The target is a CARD domain-containing protein from Patella caerulea.

Target sequence: MGRMQDGHYDIWRRYCEKLKEDFKGNVDNLVCALFADGIITDEDKAQTEKRQASEGNLKATSYLIDILFFRGNNVLPRIIQVLKRCEHNHWADILDRDVNALLNH

Starting minibinder sequence: MSPAERRALQKAEFNQVLEKALEALEKAEKEAREAKRKGASYDTARRHLRDAERYFRQMRRMPAGNTPKGKEIISIFGLIMDVLREEVA

All structures and binding effects are predicted from computer-generated interfaces, not measured.

Problem: Binder residues E19, in helix 1, and S75, in helix 3, make no steady contact with the target. Is the E19D/S75R mutant worth pursuing for binding?

Solution: Yes, it is predicted to bind far better, and it becomes the parent sequence. D19 forms a salt bridge with target R3, and R75 forms one with target D66 despite lying near target K20. Charge pairing on both helices probably helps, though neither substitution can be credited alone.

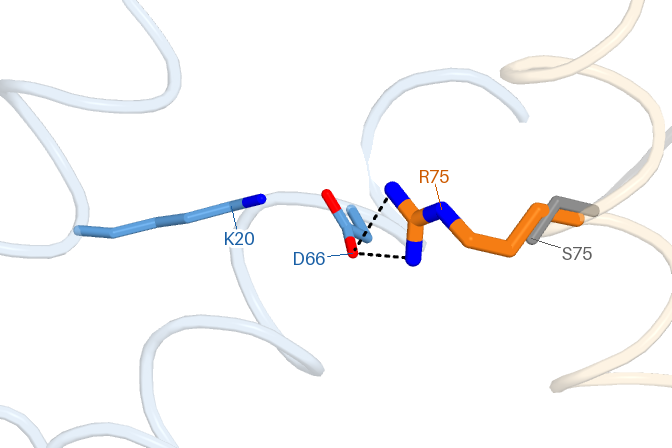
S75R beside target K20 and D66, with the old side chain gray, the new one orange and target residues blue. Throughout, dashed lines are the polar contacts of just the one model drawn; the text follows the consensus of the predictions, so the two can differ.

Problem: In binder helix 1, L22 rests against target M1, G2, R3 and F70, while E29 grazes target M1 and R71. Does L22F/E29Y weaken the interaction?

Solution: Yes, the predicted interaction is far weaker, and the parent sequence stays. The mutant cannot be placed reliably on the target, so its contacts offer no explanation.

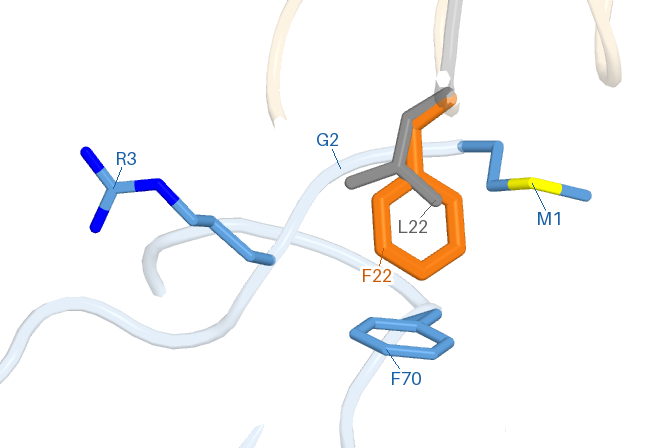
L22F overlaid on the parent's pose, with target M1, G2, R3 and F70.

Problem: Say whether L22F alone, replacing the leucine against target M1, G2, R3 and F70, hurts or helps binding.

Solution: It hurts predicted binding and is dropped. F22 keeps the other contacts but loses target R3, and binder N15, L25 and I73 also lose packing. The ring is probably too bulky here.

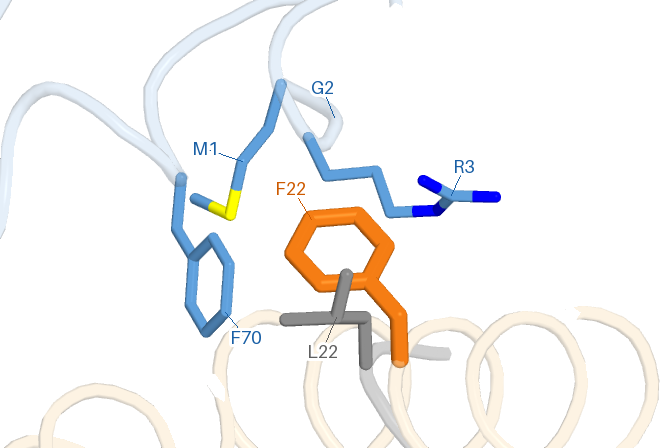
L22F among target M1, G2, R3 and F70.

Problem: E86, near the end of binder helix 3, only brushes target K50. Could E86D weaken the interaction?

Solution: Unlikely; predicted binding stays similar, and E86 is kept. The shorter aspartate has no steady target contact, suggesting that the original touch matters little.

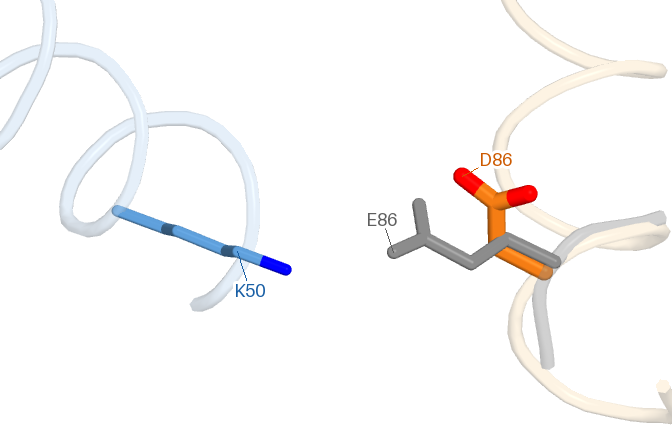
E86D near target K50.

Problem: E72, in binder helix 3, hydrogen-bonds to target Y9 and lies against target R13, forming a salt bridge. Is E72Y worth pursuing?

Solution: No, it is predicted to bind far worse and is set aside. No dependable pose emerges, so it is only an inference that the large ring fits poorly here.

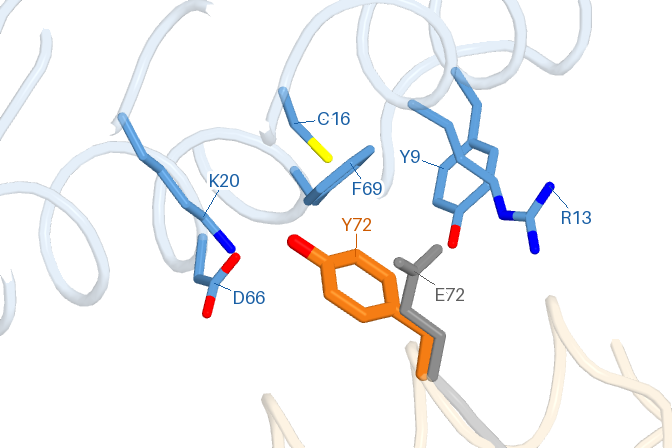
E72Y overlaid on the parent's pose, with target Y9, R13, C16, K20, D66 and F69.

Problem: F77, in binder helix 3, leans on target F70. Does F77G weaken the interaction?

Solution: No, the modelled interaction tightens, and this mutant becomes the parent sequence. G77 scarcely reaches target F70. Binder L79 gains contact with target Y63, while binder I80 and V83 lose target I67 and Y63, respectively. Removing the ring may let the helix settle differently around target F70.

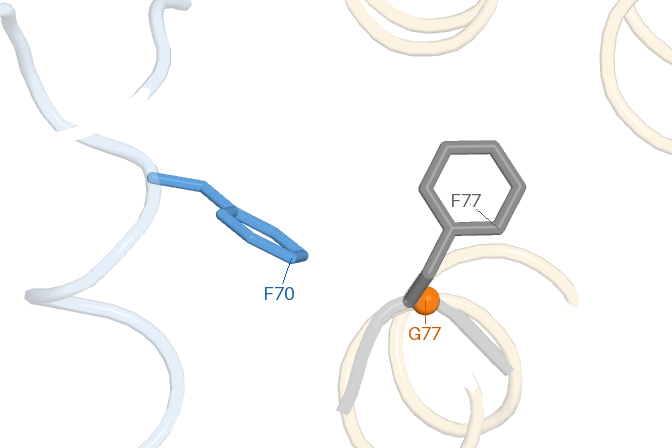
F77G beside target F70.

Problem: In binder helix 3, G77 skims target F70 and V83 sits against target Q47. Say whether G77L/V83Y hurts or helps binding.

Solution: It hurts, by prediction, and neither substitution is kept. L77 presses on target F70 and Y83 on target E43 and Q47, but binder L18 loses target F70. Renewed bulk at position 77 may crowd that ring, although the tyrosine could also be responsible.

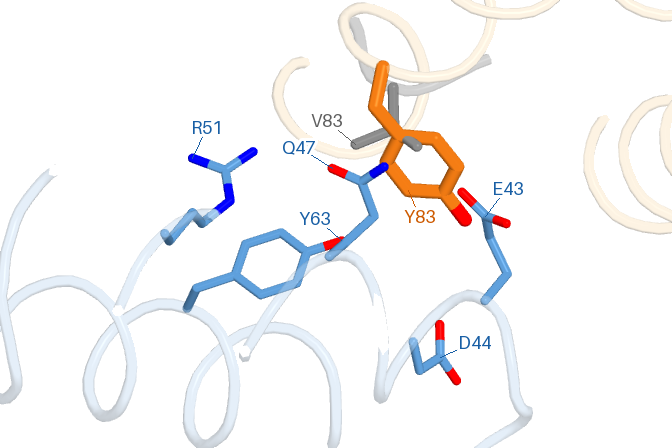
V83Y with target E43, D44, Q47, R51 and Y63.

Problem: E87, in binder helix 3, lies near another negative charge, target E43. Could E87Q weaken the interaction?

Solution: Unlikely; binding is expected to stay similar, so the parent sequence stands. Q87 makes no steady target contact, and binder V83 regains target Y63. The repulsion removed is probably mild.

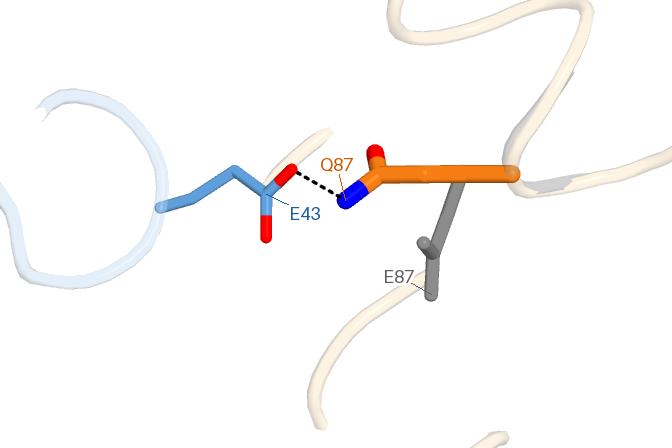
E87Q near target E43.

Problem: Binder E72 still has its hydrogen bond to target Y9 and salt bridge with target R13. Is E72D worth pursuing?

Solution: Not for binding, which is predicted to be about the same; E72 stays. The shorter D72 hardly reaches either partner, so these bonds seem dispensable, and tyrosine's penalty more likely reflects its bulk.

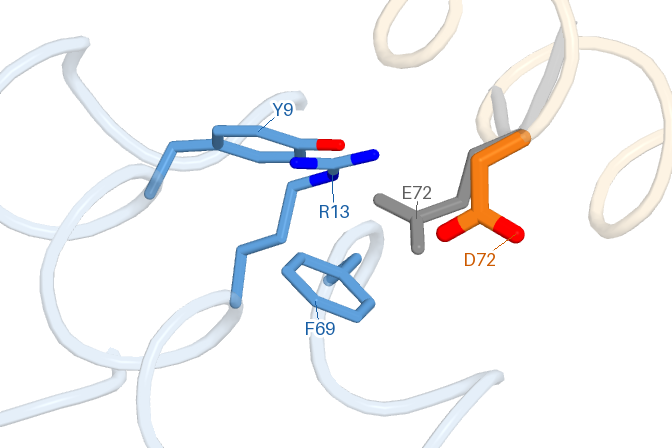
E72D with target Y9, R13 and F69.

Problem: K11, in binder helix 1, lies against target D6 in a salt bridge. Does K11H weaken the interaction?

Solution: No, the computed interaction is essentially unaffected, and K11 is retained. H11 has no steady target contact. The lost bridge may be worth little, as is common when water competes for the charges.

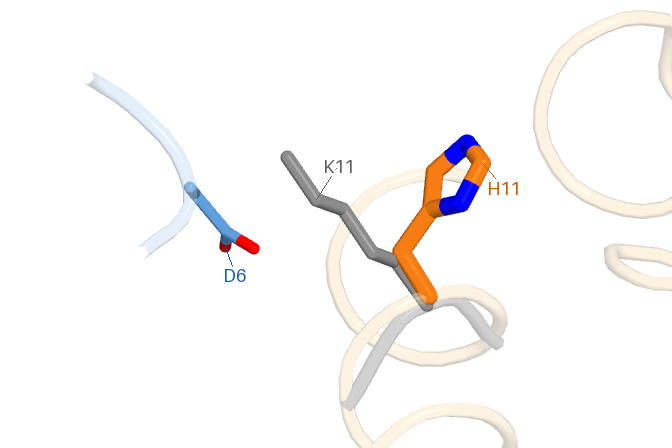
K11H near target D6.

Problem: Binder L22 nestles against target M1, G2, R3 and F70. Say whether L22A hurts or helps binding.

Solution: It helps predicted binding and joins the parent sequence. A22 keeps all but target M1. Binder L18 gains target F69, binder L25 moves from target M1 to F70, and binder E29 forms a salt bridge with target R71, though binder E72 loses its hydrogen bond. With alanine ahead of leucine and phenylalanine behind, a small side chain probably lets helix 1 sit more snugly.

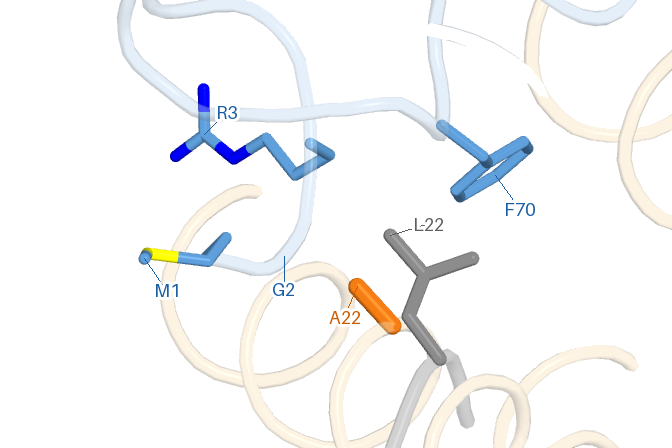
L22A among target M1, G2, R3 and F70.

Problem: L79, in binder helix 3, rests on target Y63. Could L79M weaken the interaction?

Solution: Unlikely; the prediction is much the same, and L79 remains. M79 keeps target Y63 and reaches target D66, while binder V83 loses contact with target E43. Either hydrophobic side chain seems adequate.

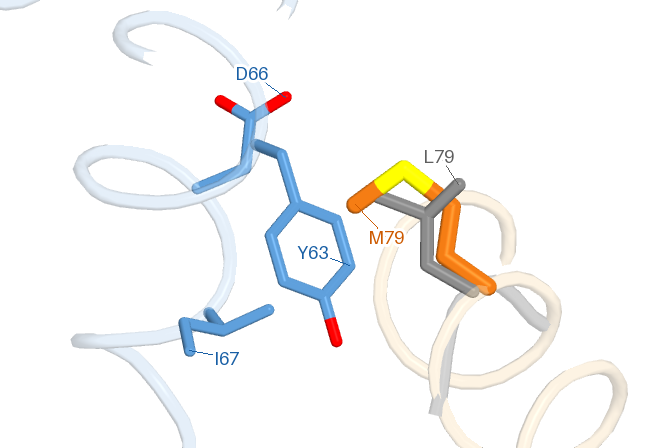
L79M with target Y63, D66 and I67.

Problem: L25, in binder helix 1, now touches target F70. Is L25V worth pursuing?

Solution: Not for binding; the prediction is essentially unchanged, as is the parent sequence. The shorter valine loses the contact, perhaps at little cost because other binder residues surround that ring.

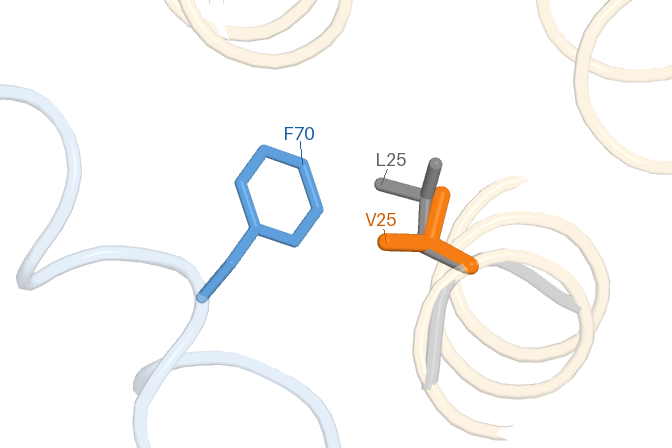
L25V near target F70.

Problem: I80, in binder helix 3, also lies against target F70. Does I80R weaken the interaction?

Solution: Yes, it greatly weakens the predicted interaction and is discarded. The binder shifts on the target, and R80 finds no steady partner there. A long, charged side chain probably cannot be accommodated in this hydrophobic patch.

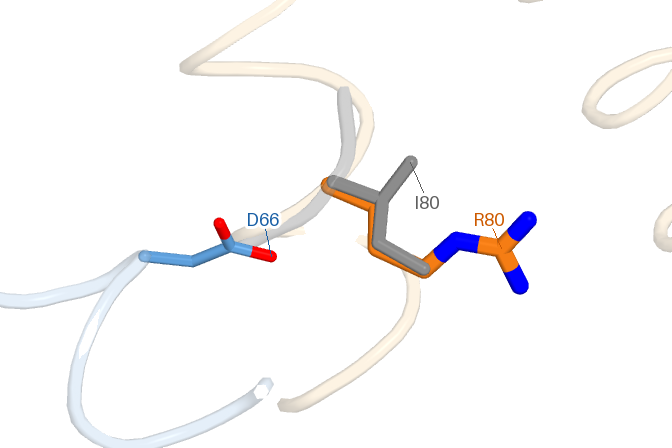
I80R with target D66, the parent binder overlaid on the mutant's pose.

Problem: Binder E72 now sits near the like-charged target D66, while binder R75 pairs with that aspartate close to target K20. Say whether E72Q/R75Q hurts or helps binding.

Solution: Neither, by prediction, so the parent sequence stays. Q72 hydrogen-bonds to target Y9 and R13, while Q75 has no steady target contact. The new bonds and relieved repulsions may offset the lost salt bridge, or that bridge may contribute little.

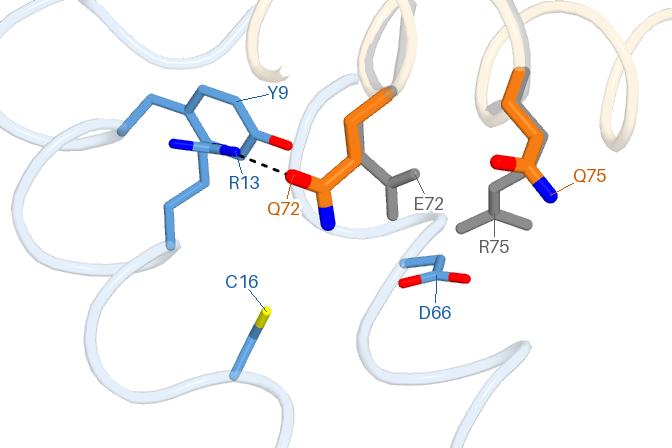
E72Q and R75Q with target Y9, R13, C16 and D66.

Problem: R33, in binder helix 1, grazes target T41 and D42, and binder E72 remains near target D66. Could R33E/E72D weaken the interaction?

Solution: Unlikely; modelled binding stays similar, and the pair is not adopted. E33 makes no steady target contact. D72 gains a hydrogen bond to target Y9 and a salt bridge with target R13, but binder I73 and K69 lose their packing on those residues. Gains and losses may cancel.

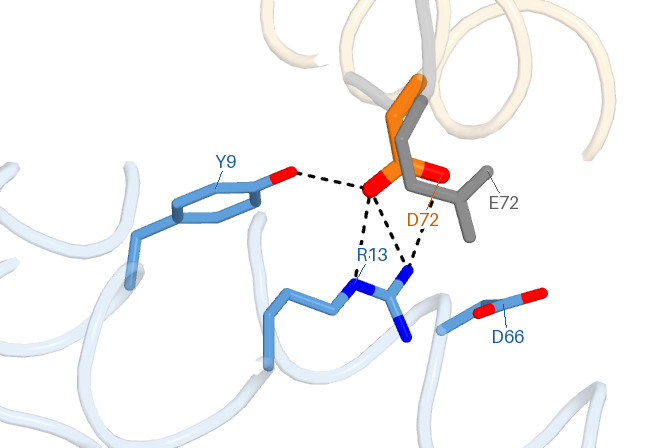
E72D with target Y9, R13 and D66.

The best design carries E19D, L22A, S75R and F77G. It has a confidently modelled interface and is predicted to bind far better than the start.

Final sequence: MSPAERRALQKAEFNQVLDKAAEALEKAEKEAREAKRKGASYDTARRHLRDAERYFRQMRRMPAGNTPKGKEIIRIGGLIMDVLREEVA

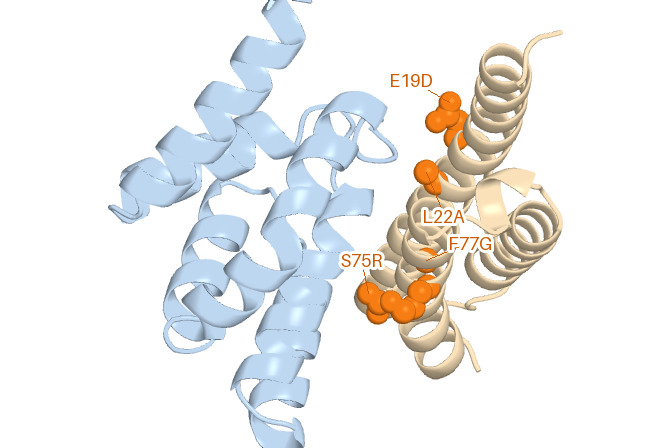
The final complex, with the target pale blue, the binder pale orange and side chains that differ from the start as orange spheres.

The predictions favor a binder that surrounds target F69 and F70 with hydrophobic side chains without crowding them. Binder L18, A22, L25, F56, I73, I76 and I80 cover this patch, and leucine or methionine at position 79 covers target Y63. Small residues do best at binder positions 22 and 77: alanine and glycine, respectively.

Around this core, the predictions favor binder D19 and R75, introduced together, opposite target R3 and D66, although glutamines at both 72 and 75 do about as well. Binder K69 pairs with target D6 and D10, and binder E29 with target R71, but neither is tested alone. The substitutions tried at binder positions 11, 25, 86 and 87 make little difference, and position 72 accepts either acidic residue. The changes to avoid in the binder are phenylalanine at 22, tyrosine at 72, arginine at 80, and leucine at 77 combined with tyrosine at 83.